Sequence edits to a minibinder against a Polaribacter lipocalin-like protein

The target is a lipocalin-like domain-containing protein from unclassified Polaribacter, possibly just one domain of it.

Target sequence: MKTKISILILMISVFYSCIINNDSDFKITKSDLAGTWALANFEMESATVLVTNPAPTQTIIADVRGSNYNAFINFSENPDIANVTGDFTLEISYNQTNVDIYTLDAFIFNDIFGFTSSAWNYSDNVLSLMHGGLSLDLDIIDFTGDFMKIELDVNETVTINGITSNVFGKSIVTLEKQ

Starting binder sequence: LSRSERRSRMIDRIVDSAFDAAENRSPEEAEEILDAYEEAIREEFPDVPPEEIEALFRLERRRRR

Folding the sequences together gives this model.
Amino acid sequence: MKTKISILILMISVFYSCIINNDSDFKITKSDLAGTWALANFEMESATVLVTNPAPTQTIIADVRGSNYNAFINFSENPDIANVTGDFTLEISYNQTNVDIYTLDAFIFNDIFGFTSSAWNYSDNVLSLMHGGLSLDLDIIDFTGDFMKIELDVNETVTINGITSNVFGKSIVTLEKQ
Amino acid sequence: LSRSERRSRMIDRIVDSAFDAAENRSPEEAEEILDAYEEAIREEFPDVPPEEIEALFRLERRRRR
Repeated sequence: MKTKISILILMISVFYSCIINNDSDFKITKSDLAGTWALANFEMESATVLVTNPAPTQTIIADVRGSNYNAFINFSENPDIANVTGDFTLEISYNQTNVDIYTLDAFIFNDIFGFTSSAWNYSDNVLSLMHGGLSLDLDIIDFTGDFMKIELDVNETVTINGITSNVFGKSIVTLEKQ
Repeated sequence: LSRSERRSRMIDRIVDSAFDAAENRSPEEAEEILDAYEEAIREEFPDVPPEEIEALFRLERRRRR
């Protein structure tokens, strides 16, 4: 099932470009981001999954969706620390292969940010998480005060049932202010 | 950071993942893995010149000698 992927990628790219440009117009202050946010939705449409073990290497386009959300990120100020807690279920469905990866506990949320605890900053419309000299910049693509949507680049290696894969692509993360 | 800089960082991370996945594999398997990653990057980032992606793989191979 390979139809529509090129069309979808093009449409998503155009849409995200417009959203990213509009993110520079959001009037978000650092204090608006402070507090505890619950993970309300995680999804990746048409993620690239490279099965690298066992051989031979396979490239698969998959949908990734979250469920059973019980994960949180807290942005505190002075000092500016972001703390990630909890977990959620991650389901990866391989539409064009016999390989099914359907449940992961908390793994992706920590790997998405790469840090359970990090420094954070919000300046010039860029939300940044920093840990050990590494920086992850997050695009806030929608913000209503009670909800925010973040576009997050994913590049994660997972091993499930003896099958090792790299999952990469863009995700949309929805957070709800607690 | 500009959109171009964030995209470049993402591509660099995927290239790093490619070489990690190819580590400790037979030469044939390693080449297959690296080729698959390069093709996937080209499909995910079609506005990046292919020769730029090739150069990133060449540079990373040199770094890991």

All structures and changes in binding described here were predicted by computation, and none was checked by measurement.

Round 1. The edit p.Ile14Thr was expected to reduce affinity sharply. Ile14, in the binder's first helix, had rested against the target's Asn155 and Phe168, whereas the threonine version could not be placed reliably on the target. Threonine keeps the branched shape but is smaller and carries a hydroxyl, so it probably made a poor partner for the aromatic ring.

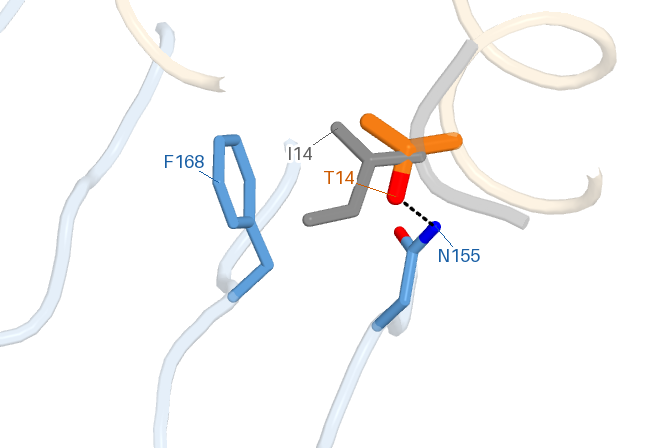
The edit p.Ile14Thr beside target Asn155 and Phe168, with the old side chain in gray, the new one in orange and target residues in blue. Each close-up shows one of several predicted models, with close polar atoms joined by dashes; some don't hold up in repeat predictions, and the text doesn't count them.

Round 2. With p.Ala36Gln, a large drop in affinity was expected. Ala36, in the binder's second helix, had touched Thr57 in a target loop, and the variant gave no dependable binding arrangement. An alanine in contact with its partner often marks a close approach between backbones, which may have left too little room for glutamine.

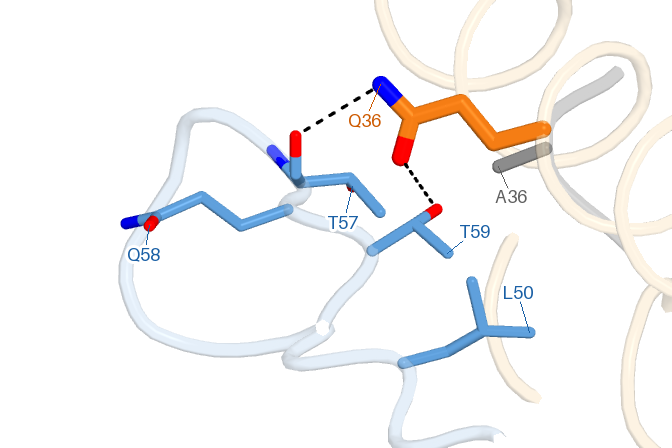
Binder edit p.Ala36Gln with target Leu50, Thr57, Gln58 and Thr59.

Round 3. The edit p.Tyr37Pro was expected to lower affinity greatly. From the second helix, Tyr37 had spanned the target's strand residues Leu50, Thr52 and Asn166; with proline, the complex became uncertain. Proline removes the broad ring and lacks the backbone NH that a helix needs, so lost contact and a distorted helix were both plausible causes.

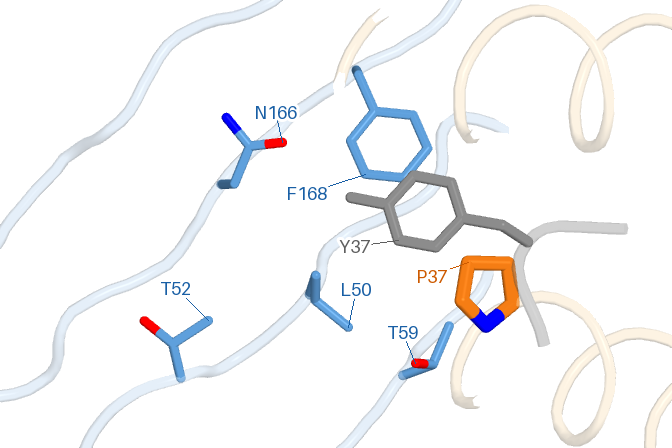
Binder edit p.Tyr37Pro near target Leu50, Thr52, Thr59, Asn166 and Phe168.

Round 4. For p.Met10Gln, the expectation was a steep reduction in affinity. Met10, in the first helix, had lain across the target's Asp153, Val154 and Asn155, but no convincing complex emerged with glutamine. The two side chains are similar in length, which suggested that polarity mattered: an amide is costly to bury unless it finds hydrogen-bond partners.

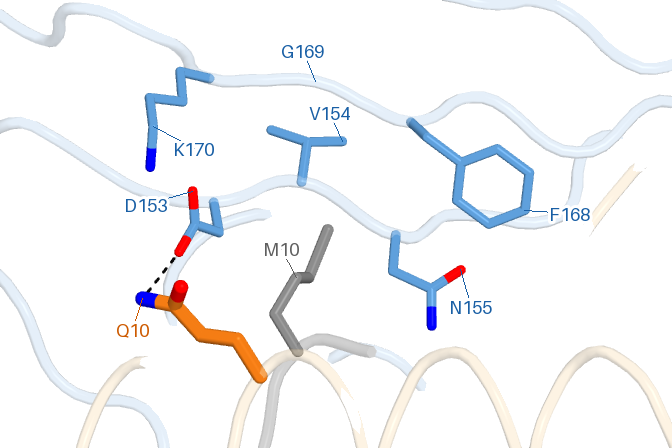
Binder edit p.Met10Gln, showing target Asp153, Val154, Asn155, Phe168, Gly169 and Lys170.

Round 5. Introducing p.Arg6Leu was expected to reduce affinity by a wide margin. Arg6, early in the first helix, had leaned on the target's Asp137 and formed a salt bridge with its Asp139. The leucine variant had no trustworthy placement, probably because a short, uncharged side chain could not complement this acidic patch.

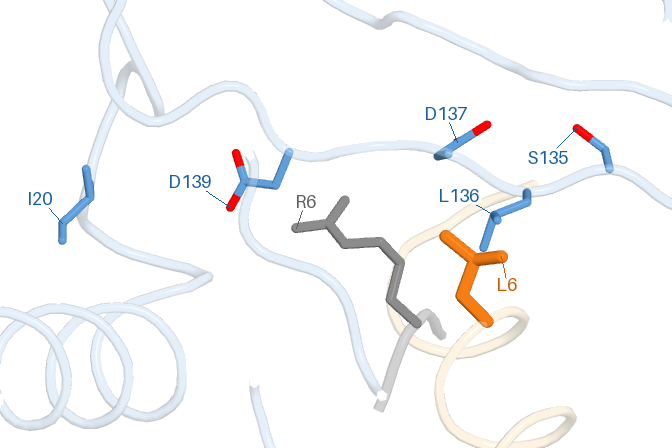
Binder edit p.Arg6Leu with target Ile20, Ser135, Leu136, Asp137 and Asp139.

Round 6. The edit p.Ile33Val was expected to reduce affinity. Ile33, in the second helix, had sat against the target's Thr52, and with valine the binder's position was no longer well defined. Valine is shorter by only one carbon and is still nonpolar, so isoleucine's extra reach seemed to be useful here.

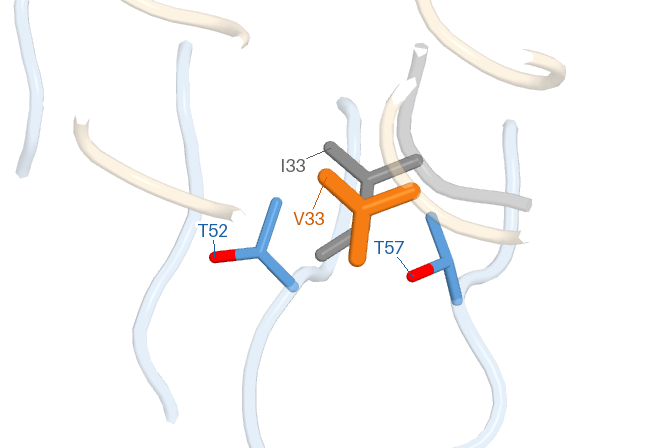
Binder edit p.Ile33Val beside target Thr52 and Thr57.

Round 7. A major loss of affinity was expected from p.Ala40Glu. The methyl group of Ala40, in the second helix, had fitted against the target's Leu50 and Phe168, while the glutamate version yielded no reliable complex. Added bulk and a charge beside these hydrophobic residues could each have been responsible.

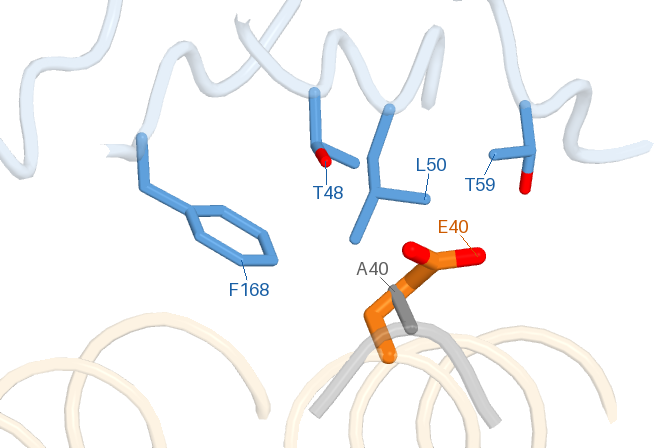
Binder edit p.Ala40Glu near target Thr48, Leu50, Thr59 and Phe168.

Round 8. The edit p.Glu32Asp was expected to enhance affinity. Glu32, in the second helix, had rested on the target's loop residues Pro56 and Thr57, whereas Asp32 formed a hydrogen bond to the Thr57 backbone. The charge was unchanged, so the likely benefit was geometric, with the shorter, less flexible side chain holding its carboxylate at a suitable distance. This variant replaced the starting sequence as the working design.

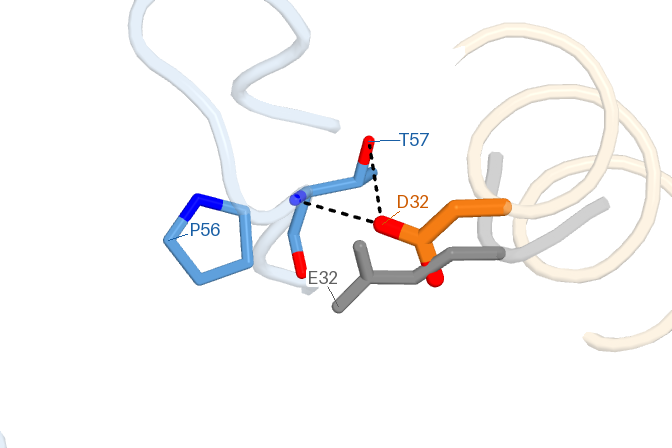
Binder edit p.Glu32Asp beside target Pro56 and Thr57.

Round 9. Compared with the new working design, p.Ala21Gly was expected to reduce affinity. Ala21, in the first helix, had touched the target's Thr52, but glycine kept no consistent contact with the target. Deleting the methyl group probably left a small gap, and glycine's flexibility may also have loosened the helix.

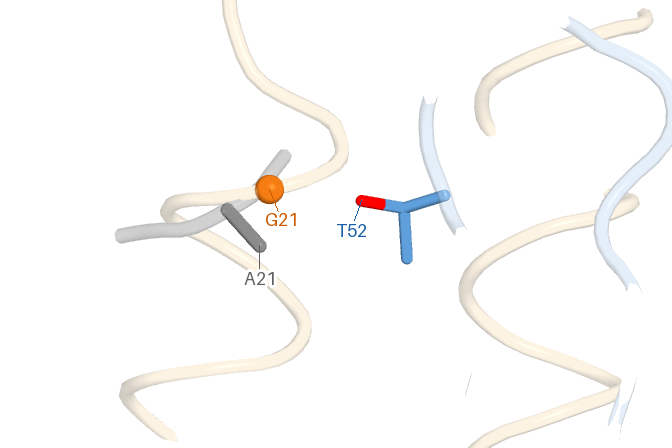
Binder edit p.Ala21Gly beside target Thr52.

Round 10. With p.Glu29Asn, affinity was expected to fall considerably. Glu29, in the second helix, had lain against Ala55 in the target loop, which the shorter asparagine only grazed. The hydrogen bond from binder Asp32 to the backbone of target Thr57 also disappeared. This suggested that Glu29 helped seat the helix against the loop, so that its neighbor a turn away could bond.

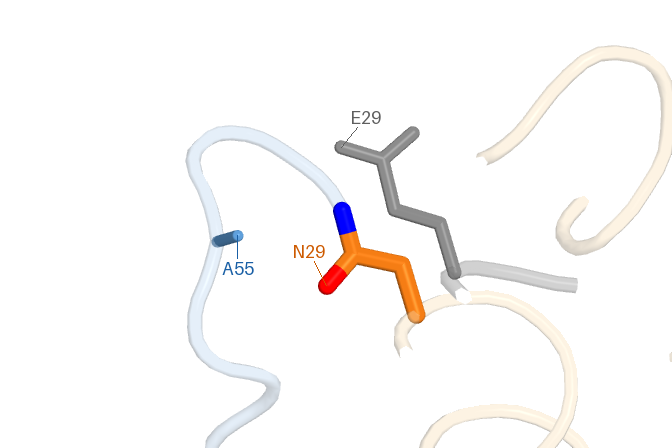
Binder edit p.Glu29Asn beside target Ala55.

Round 11. The edit p.Ala40Glu, now made in the design carrying Asp32, was again expected to reduce affinity heavily. As before, alanine's fit against target Leu50 and Phe168 gave way to an uncertain complex. The hydrogen bond gained at the loop evidently could not offset a bulky, charged group at this hydrophobic spot.

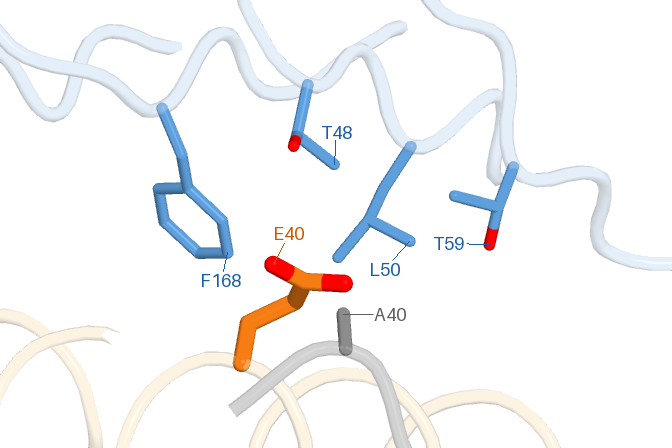
Binder edit p.Ala40Glu with target Thr48, Leu50, Thr59 and Phe168.

Round 12. For p.Met10Phe, the expectation was a large enhancement of affinity. Phenylalanine kept methionine's contacts with the target's Asp153 and Val154 and exchanged Asn155 for Gly169. Glycine has no side chain, so a flat ring can settle close to the strand backbone there. Together with the glutamine result, this pointed to a site that preferred a broad, nonpolar surface. The working design now carried both Phe10 and Asp32.

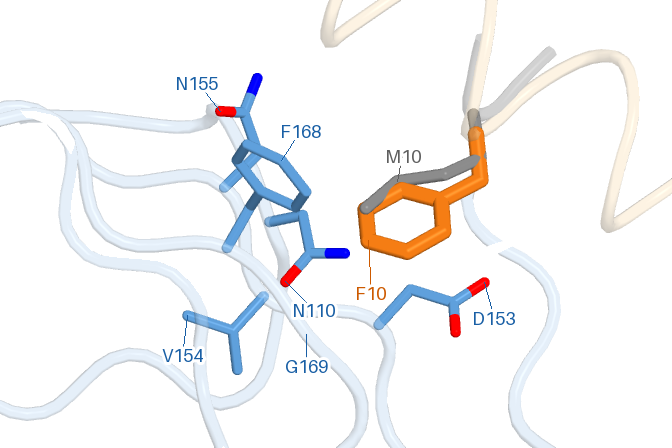
Binder edit p.Met10Phe among target Asn110, Asp153, Val154, Asn155, Phe168 and Gly169.

Round 13. The edit p.Ile14Val was expected to reduce affinity. In the working design, binder Ile14 touched only the target's Phe168, while valine touched Asn155 as well. Binder Phe10 also gained contact with Asn155 and Phe168 but lost Gly169, so wider contact did not mean a better design. Possibly the smaller valine let the ring drift from its best seat. Like threonine earlier, it suggested that this position needed isoleucine's full nonpolar bulk.

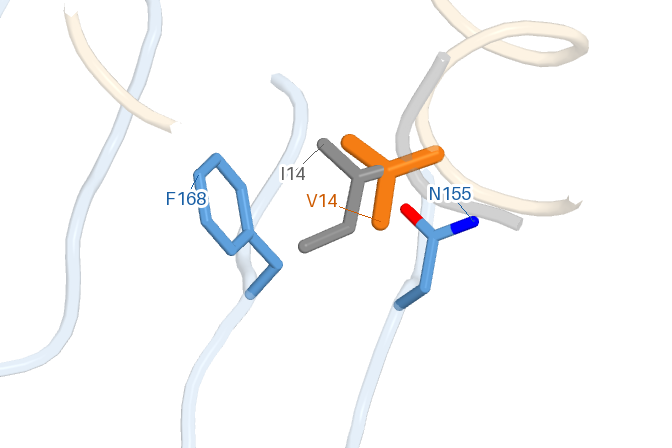
Binder edit p.Ile14Val beside target Asn155 and Phe168.

Round 14. A pronounced reduction in affinity was expected from p.Ser17Met. Ser17, in the first helix, had made a hydrogen bond to the target's Asn155, and the methionine variant could not be positioned with any certainty. Methionine has no hydroxyl and is much longer, so it probably gave up the bond and may have crowded the site too.

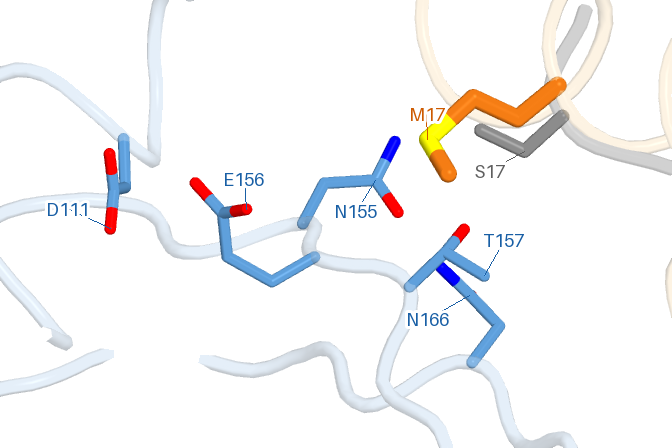
Binder edit p.Ser17Met near target Asp111, Asn155, Glu156, Thr157 and Asn166.

Round 15. The edit p.Asp32Tyr was expected to reduce affinity substantially. Tyrosine still touched the target's Thr57, but the hydrogen bond to that backbone was gone, and binder Ile33 lost contact with target Thr52. The ring may have nudged the second helix away. Both glutamate and tyrosine had merely rested against this loop, which suggested that it favored aspartate's short, well-placed acceptor over greater size.

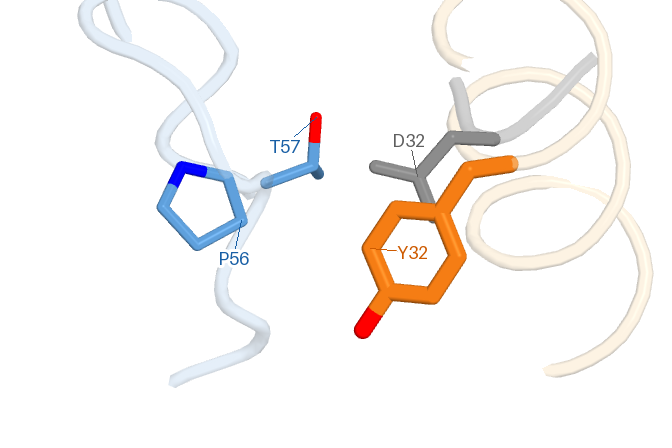
Binder edit p.Asp32Tyr beside target Pro56 and Thr57.

Round 16. With p.Leu1Ala, affinity was expected to stay essentially unchanged. In the working design, Leu1 at the binder's N-terminus only brushed the target's Asp137, and alanine did the same. So marginal a contact probably contributed little either way, and the working design kept its leucine.

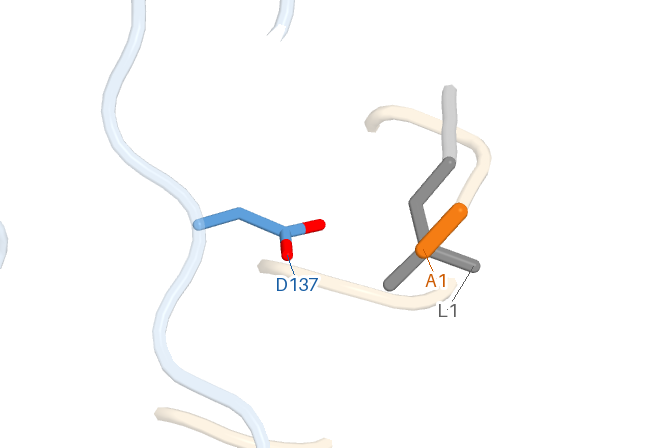
Binder edit p.Leu1Ala beside target Asp137.

The best design overall was the one from round 12, carrying p.Met10Phe + p.Glu32Asp. It was expected to bind much more tightly than the starting design, and its interface was predicted with confidence.

Final binder sequence: LSRSERRSRFIDRIVDSAFDAAENRSPEEAEDILDAYEEAIREEFPDVPPEEIEALFRLERRRRR

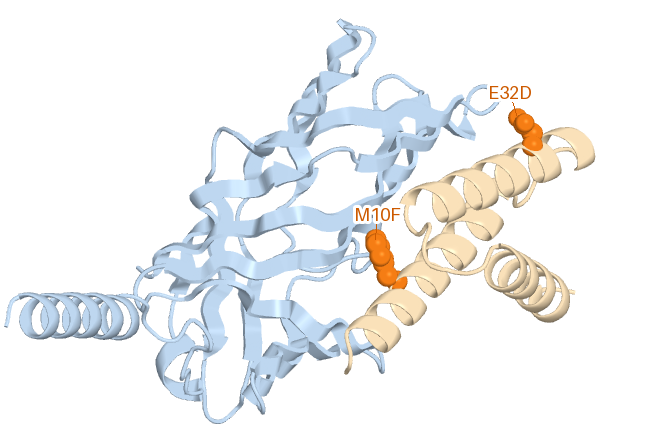
The whole final complex, with the target in pale blue, the binder in pale orange and the side chains that differ from the start as orange spheres.

The predictions favor a binder that lays two helices across this target's strands and adjoining loop. On the first helix, they favor a flat aromatic at position 10, over target Asp153, Val154 and Gly169, and isoleucine at 14, against Phe168. A small hydrogen-bonding residue suits position 17, opposite Asn155, and arginine suits 6, opposite Asp137 and Asp139. The final model also had salt bridges from binder Arg3 to target Asp139 and Glu151, and from binder Arg13 to target Asp111. These fit a preference for positive charge on this side, though neither position was edited.

On the second helix, the predictions favor glutamate at 29 and aspartate at 32, facing the target loop from Ala55 to Thr57. They also favor isoleucine at 33, against target Thr52, and tyrosine at 37, which covered Leu50 and Thr52 and hydrogen-bonded to Asn166 in the final model, although only proline was tried in its place. Alanine suits the close approaches at binder positions 21, 36 and 40, while position 1 appears to matter little.

The changes to avoid, on these predictions, are polar side chains at binder positions 10, 14 and 40, added bulk at 17, 32, 36 and 40, trimming at 14, 21, 29 and 33, loss of the charge at 6, and proline within the second helix.